# Mutating a nanobody against a Dubosiella head-tail connector protein

Target, a head-tail connector protein from Dubosiella (possibly a single domain of it): MTPDEKYLDLLKSDLQRSGRNDQDEYLQELIEAAKEEIKGYGVKYTDSSDYTSVLVSYASFLFRSRAEMNYDRTMPRHLDRRIKQMIWKQVRDDE

Starting nanobody: DVQLVESGGGSVQAGGSLRLSCAASGRVFDFAVLAWFRQAPGKEREFVVAIFQRPGSISYADSVKGRFTISVDNAKDTVYLQMNSLKPEDTAVYYCAAVRPIPDSDDVKFYWGLGTQVTVSS

This is the structural model for those sequences.
């Protein structure tokens, strides 16, 4: 299973849409948008469970924001905190 | 390639203040994160403060909240750390750090200065 196939499956599970395929292209688009947003915060891509969890959570946030037609919705505090924690770990470990 | 150069360190008595500068040889606007770390003798390097330029938030270590303030001058490409109410426990080498996303890549690049010494006497 490729990382992108894994992300799609996990995102569907998080959105309670497992077994549905009618939105796959849209969900993949959200995954790609989430990758770019997270990189813009300064998070390096890794094939880790920490990165996967943050990516799926961010993509789910994007999905729910658009589904509620609330494009001004701010990121949940727990997700913001997790992103910052990942950045700290990456900066500390780069030393 | 960007270089970070810290200055403004020195010796002060407890309760005193110092202002550190970190001059970048490139545009600080291009960094996603601008941060200060410090390392005391015999201890591991520890986080002090950072600016996350997107969404533009600041995060301080608990030990420095209310005493230290980070700021950025984009025109001078310089990051500052104002340190007030200094304590002997703040004695350390202070390092400027930055993170830049690499265009068309999944990667980011990390930059570190060489550090500036801060010594706080009782």
């Amino acid at each position: 299973m490729t990382p992108d196939e894994k992300y799609l499956d996990l995102l569907k599970s998080d959105l309670q849409r497992s077994g549905r395929n009618d939105q796959d292209e849209y969900l993949q688009e959200l995954i790609e948008a989430a990758k770019e947003e997270i990189k813009g915060y300064g998070v390096k891509y890794t094939d880790s469970s920490d990165y996967t969890s943050v990516l799926v959570s961010y993509a789910s946030f994007l999905f729910r924001s658009r589904a509620e037609m609330n494009y001004d919705r701010t990121m949940p505090r727990h997700l913001d905190r997790r992103i910052k924690q990942m950045i700290w770990k990456q900066v500390r470990d780069d030393e | 390639d960007v270089q970070l150069v810290e200055s403004g360190g020195g010796s002060v008595q407890a309760g005193g203040s110092l202002r550190l500068s970190c001059a970048a040889s490139g545009r600080v606007f291009d960094f996603a994160v601008l941060a200060w770390f410090r390392q005391a003798p015999g201890k591991e390097r520890e986080f002090v403060v950072a600016i996350f330029q997107r969404p533009g938030s600041i995060s301080y270590a608990d030990s420095v909240k209310g005493r230290f303030t980070i700021s950025v001058d984009n025109a001078k490409d310089t990051v500052y750390l104002q340190m007030n109410s200094l304590k002997p426990e703040d004695t350390a080498v202070y390092y400027c750090a930055a993170v830049r996303p690499i265009p068309d890549s999944d990667d980011v690049k990390f930059y570190w200065g060489l550090g500036t010494q801060v010594t706080v006497s009782s």

The site comprises two helical stretches of the target, Lys35 to Tyr41 and Lys84 to Asp94, with the loop from Gly42 to Tyr45 and the terminal Glu95. The nanobody's framework and binding loops (CDRs) together cover the second stretch, while CDR2 and CDR3 reach the first. Residues are numbered sequentially along each chain, without an antibody numbering scheme.

Every structure and effect described here is computed, and none is measured. Each variant carries one mutation in the nanobody and is compared with the parent, the best design up to that point.

## 1. Arginine 54 to phenylalanine

In CDR2, Arg54 forms a salt bridge with the target's Glu37 and rests against its Tyr41. Substituting phenylalanine is predicted to be deleterious. No reliable pose emerges, but an aromatic ring cannot replace the charge pair, which may explain the loss.

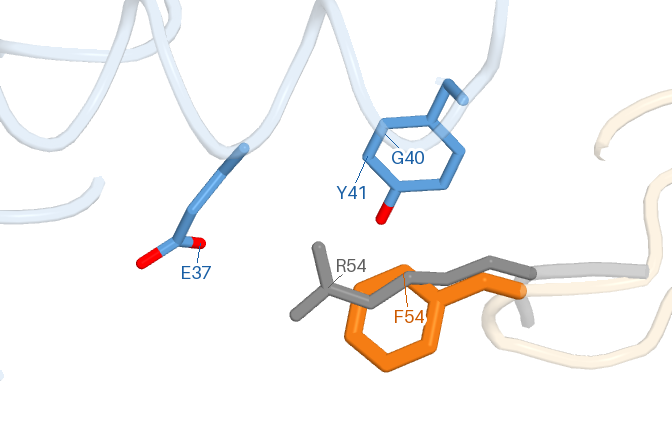
Arginine 54 to phenylalanine near Glu37, Gly40 and Tyr41, with the old side chain gray, the new one orange and target residues blue. Only one of the repeated predictions is pictured each time, with dashes for its possible hydrogen bonds; a bond that most other predictions lack is treated as absent in the text.

## 2. Valine 108 to serine

Val108 of CDR3 lies against Gly42 and Lys44 in the target's loop. The predicted effect of serine is strongly deleterious. The variant cannot be placed with confidence; plausibly, a small polar group is a poor substitute for valine's nonpolar surface.

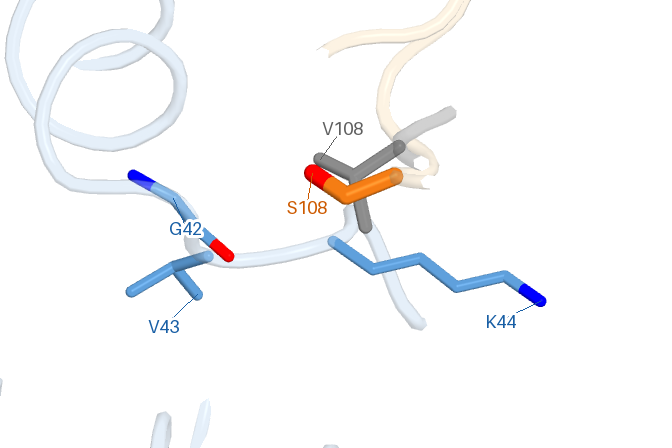
Valine 108 to serine, overlaid on the parent's pose beside Gly42, Val43 and Lys44.

## 3. Serine 105 to asparagine

Ser105, also in CDR3, is linked to the target's Lys39 by a backbone hydrogen bond. Asparagine here is predicted to be neutral. The bond persists, as suits a main-chain interaction, although the nanobody's Asp106 now sits near the like-charged Glu36 of the target. The parent stays.

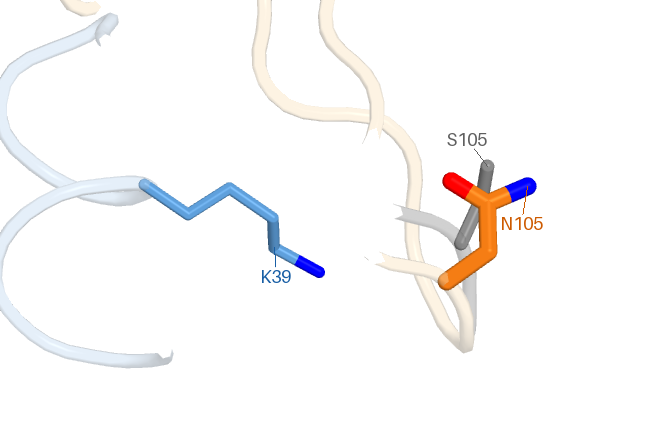
Serine 105 to asparagine, with the target's Lys39.

## 4. Aspartate 106 to leucine

Asp106 in CDR3 contacts the target's Tyr45, and their backbones share a hydrogen bond. Leucine is predicted to be strongly beneficial, and this variant becomes the parent.

Leu106 keeps both interactions and adds contact with the target's Lys35. Although lysine has a charged tip, its hydrocarbon stem can join a tyrosine ring in accommodating a nonpolar group. Removing a negative charge near the target's Glu36 may also help.

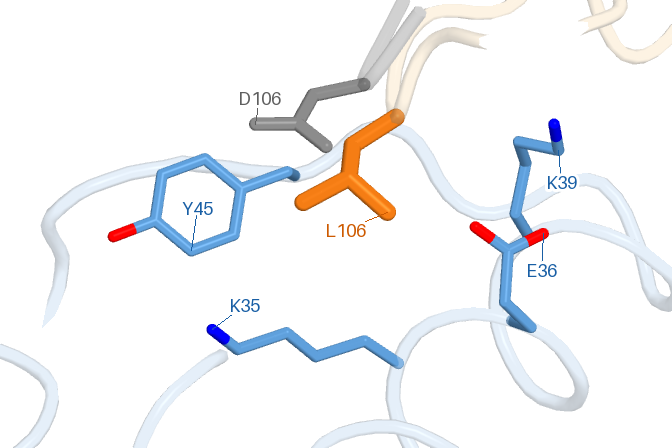
Aspartate 106 to leucine among Lys35, Glu36, Lys39 and Tyr45.

## 5. Isoleucine 102 to valine

Ile102 provides another backbone hydrogen bond from CDR3 to the target's Lys39. Shortening it to valine is predicted to be beneficial, so the mutation is carried forward with Leu106.

The bond remains, while the nanobody's Ala32 and Asp107 stop packing against the target's Tyr41 and Lys44, respectively. These contacts do not explain the gain.

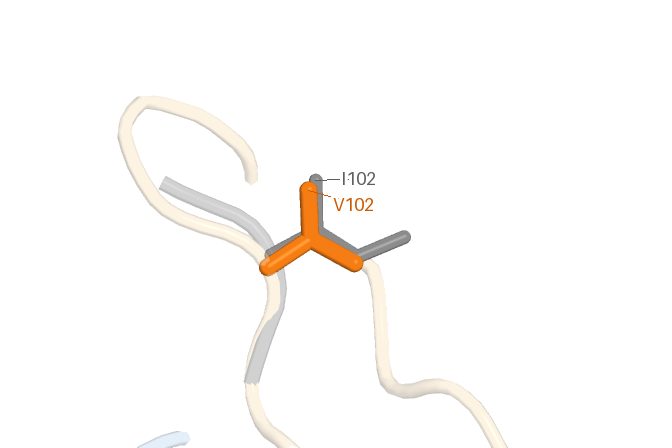
Isoleucine 102 to valine, with no target residue near enough to show.

## 6. Serine 105 to threonine

Threonine adds a methyl group to Ser105, which makes a backbone hydrogen bond to the target's Lys39. The prediction is neutral, leaving the parent in place. As with asparagine, the bond survives, suggesting that the choice among small polar side chains matters little here.

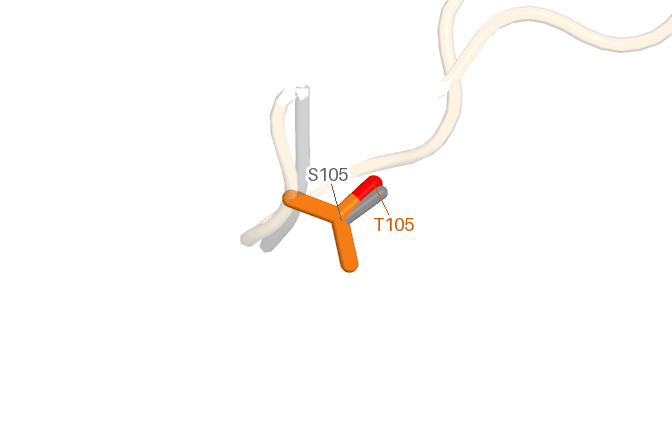
Serine 105 to threonine, with no target residue within drawing range.

## 7. Arginine 54 to lysine

Lysine replaces the arginine that pairs with the target's Glu37 and leans on Tyr41. This exchange is predicted to be neutral and is not retained. Lys54 reproduces both contacts, probably because it too carries a positive charge on a long, flexible stem.

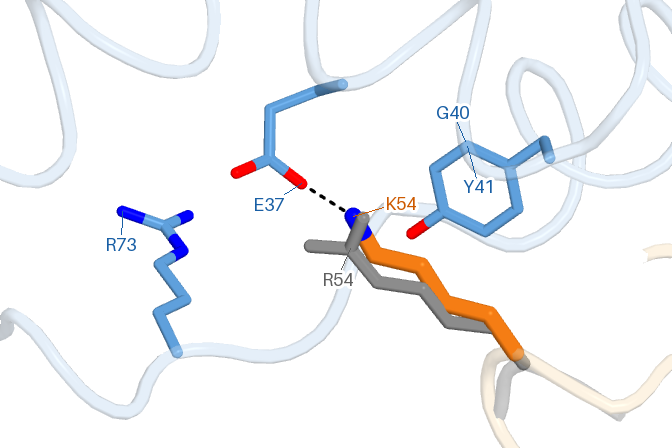
Arginine 54 to lysine, with Glu37, Gly40, Tyr41 and Arg73 of the target.

## 8. Valine 108 to tyrosine

Tyrosine puts a large ring where Val108 meets the target's Gly42 and Lys44. A strongly deleterious effect is predicted. There is no dependable pose to inspect, but the ring may be too bulky for a position so close to the target's loop.

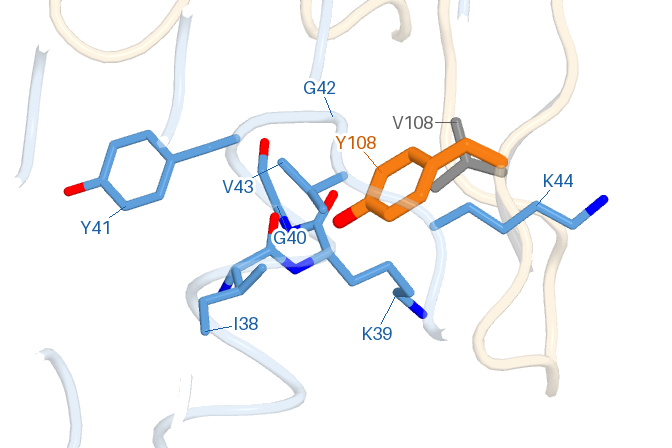
Valine 108 to tyrosine, superimposed on the parent's pose along target residues Ile38 to Lys44.

## 9. Proline 101 to aspartate

Pro101 in CDR3 sits against the target's Lys39. Aspartate is predicted to be strongly deleterious.

Asp101 still touches Lys39 but forms no salt bridge. In CDR2, Pro55 replaces Arg54 against the target's Tyr41, and Ala50 loses contact with the target's Trp88. Proline restricts backbone motion, so its removal may loosen CDR3 and shift the whole nanobody.

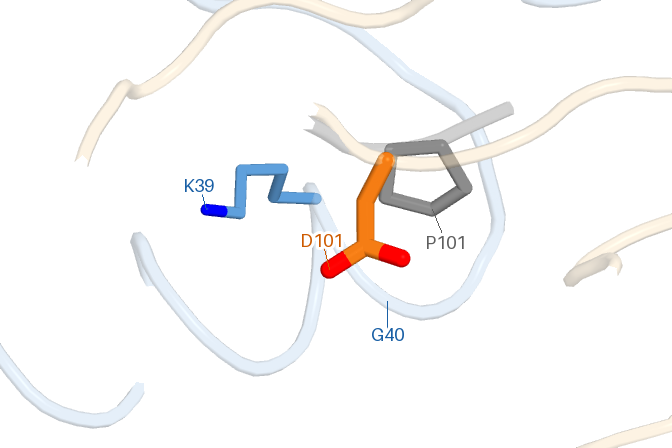
Proline 101 to aspartate beside Lys39 and Gly40.

## 10. Arginine 54 to serine

Serine takes the place of Arg54, the partner of the target's Glu37 and Tyr41. The mutation is predicted to be strongly deleterious, and the pose becomes uncertain. Serine lacks both charge and reach. Phenylalanine at least offers a packing surface, perhaps explaining its smaller penalty.

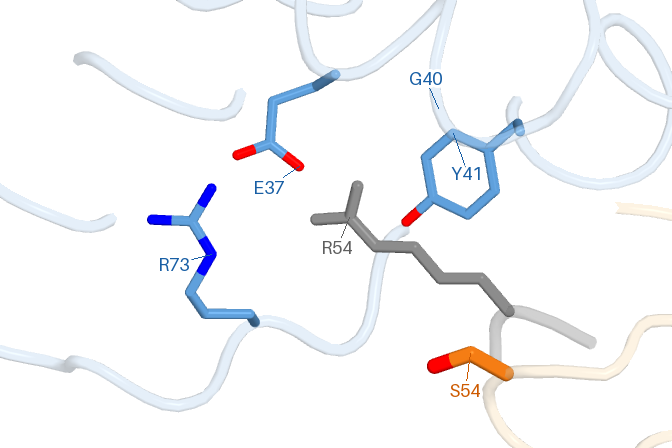
Arginine 54 to serine, laid over the parent's pose with Glu37, Gly40, Tyr41 and Arg73.

## 11. Valine 102 to proline

Val102 holds a backbone hydrogen bond to the target's Lys39. For proline, the prediction is strongly deleterious, with no trustworthy pose. Unlike valine and isoleucine, proline has no amide hydrogen to donate and allows few backbone angles. Either feature could disrupt the bond.

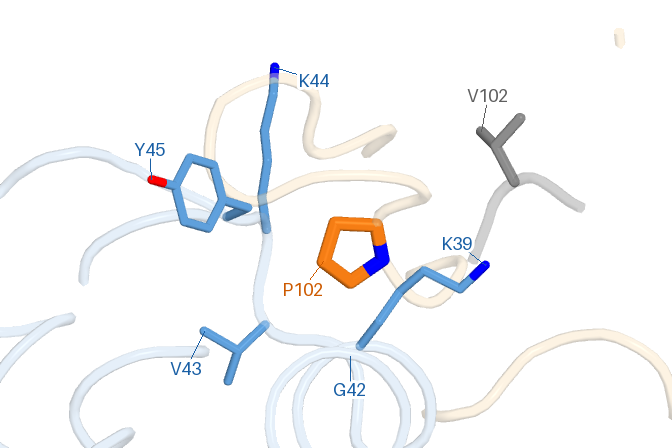
Valine 102 to proline, placed in the parent's pose near Lys39 and the Gly42 to Tyr45 loop.

## 12. Leucine 106 to alanine

Leu106 nestles against the target's Lys35 and Tyr45 and bonds to the latter's backbone. Trimming it to alanine is predicted to be deleterious. Ala106 only grazes the target's Lys39 and Tyr45. Since alanine is also uncharged, leucine's advantage appears to involve filling space, beyond simply removing aspartate's charge.

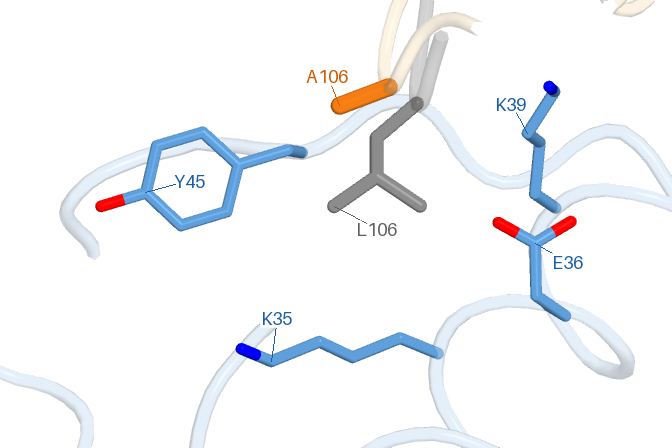
Leucine 106 to alanine, with Lys35, Glu36, Lys39 and Tyr45.

## 13. Valine 108 to glutamine

Glutamine is longer and more polar than Val108, which contacts the target's Gly42 and Lys44. It is predicted to be strongly deleterious.

Gln108 touches Gly42, Val43 and Lys44 and hydrogen-bonds to the target backbone at Lys39 and Val43. Meanwhile, the nanobody's Ala50 leaves the target's Trp88, and its Pro55 meets Tyr41. The new bonds may not repay the cost of stripping water from an amide and shifting the interface.

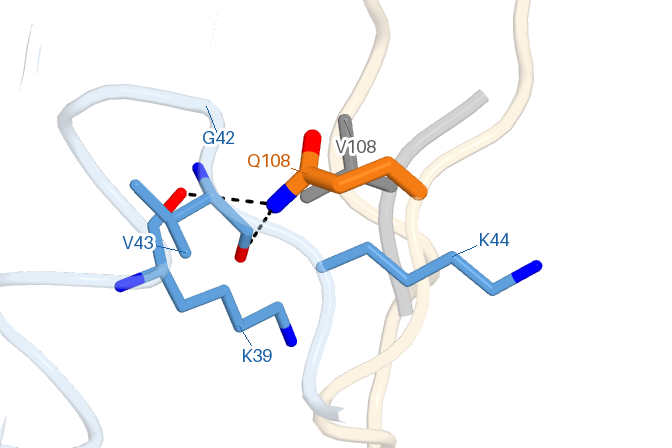
Valine 108 to glutamine next to Lys39, Gly42, Val43 and Lys44.

## 14. Valine 108 to aspartate

Aspartate introduces a negative charge where Val108 rests on the target's Gly42 and Lys44. The predicted result is strongly deleterious, and no convincing pose is found. Despite the nearby lysine, burying a carboxylate against this loop is probably costly. Taken together, the substitutions here suggest a need for compact, nonpolar packing.

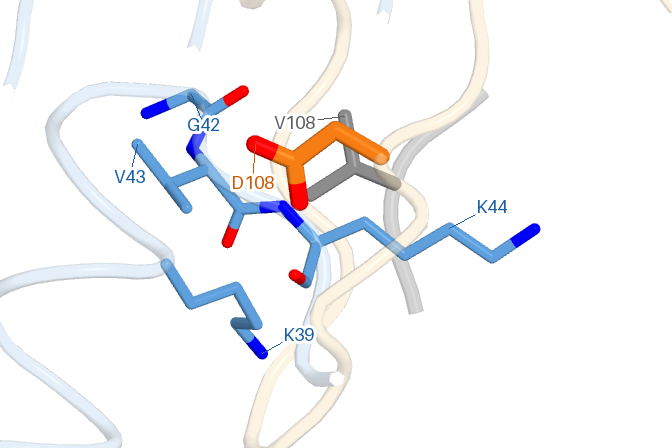
Valine 108 to aspartate, overlaid on the parent's pose with Lys39, Gly42, Val43 and Lys44.

## 15. Serine 57 to tryptophan

In the parent, Ser57 of CDR2 only brushes the target's Lys84. Tryptophan is predicted to be strongly deleterious.

Trp57 reaches the target's Tyr41, Met75, Asp80 and Lys84. However, the nanobody's Ala50 loses the target's Trp88, and Arg54 gives way to Pro55 at Tyr41. The large ring seems to win its contacts by displacing existing ones.

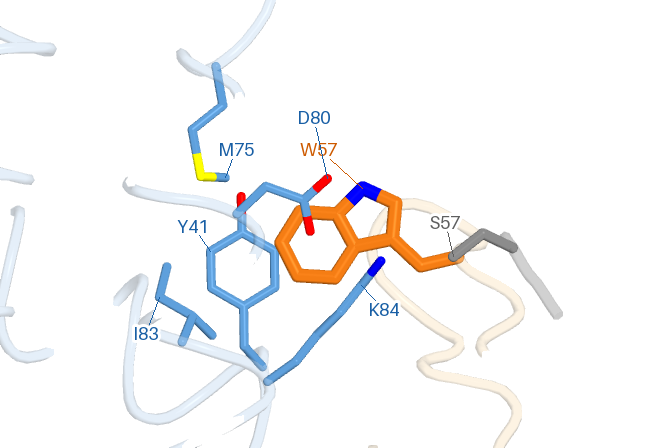
Serine 57 to tryptophan among Tyr41, Met75, Asp80, Ile83 and Lys84.

## 16. Phenylalanine 110 to valine

Phe110 in CDR3 covers the target's Gln90, Val91 and Asp94. Valine is predicted to be beneficial, and the mutation is kept.

Val110 retains Val91 and Asp94 but loses Gln90, and the salt bridge from the nanobody's Asp107 to the target's Lys44 disappears. A smaller side chain may settle more easily against the helix, though the contacts alone do not account for the improvement.

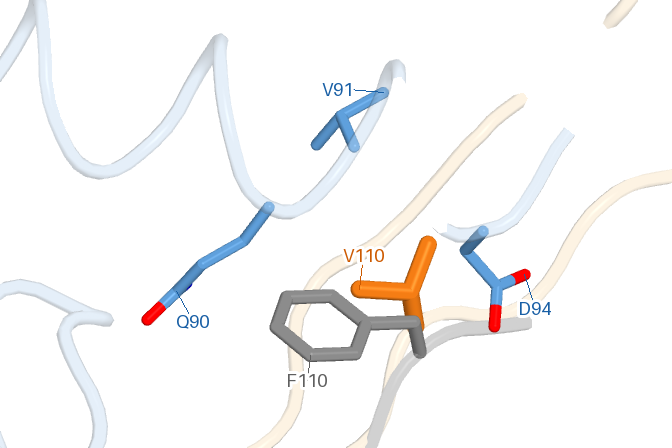
Phenylalanine 110 to valine against Gln90, Val91 and Asp94.

## The resulting design

The best design combines aspartate 106 to leucine, isoleucine 102 to valine and phenylalanine 110 to valine, all in CDR3. It is predicted to be far better than the starting nanobody, and its interface is modelled with confidence.

Final sequence: DVQLVESGGGSVQAGGSLRLSCAASGRVFDFAVLAWFRQAPGKEREFVVAIFQRPGSISYADSVKGRFTISVDNAKDTVYLQMNSLKPEDTAVYYCAAVRPVPDSLDVKVYWGLGTQVTVSS

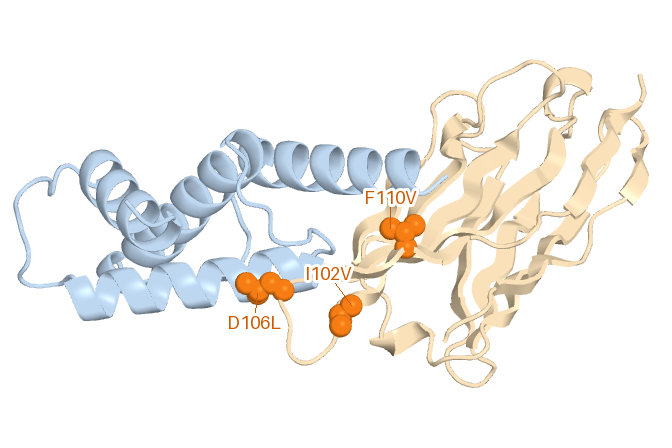
The final complex, with the target pale blue, the nanobody pale orange and the mutated side chains as orange spheres.

## What this target wants from a binder

The predictions favor a nonpolar cover for the target's Ile87, Trp88 and Val91. The nanobody's Val33, Ala35, Phe37, Phe47, Ala50, Phe52 and Trp112 supply it, although none was mutated. At nearby position 110, valine is preferred to phenylalanine.

Around the target's Lys35 to Tyr45, the predictions favor leucine at nanobody position 106, valine at 108 and proline at 101. Positions 102, 105 and 106 supply backbone hydrogen bonds to Lys39 and Tyr45; valine suits 102, while 105 accepts serine, threonine or asparagine. Position 54 calls for a long, positively charged side chain, arginine or lysine, to pair with Glu37.

The predictions disfavor polar, charged or bulky groups at 108, aspartate at 101 or 106, alanine at 106, proline at 102, loss of the charge at 54 and tryptophan at 57. Added contacts are a poor guide when they come at the expense of the existing fit.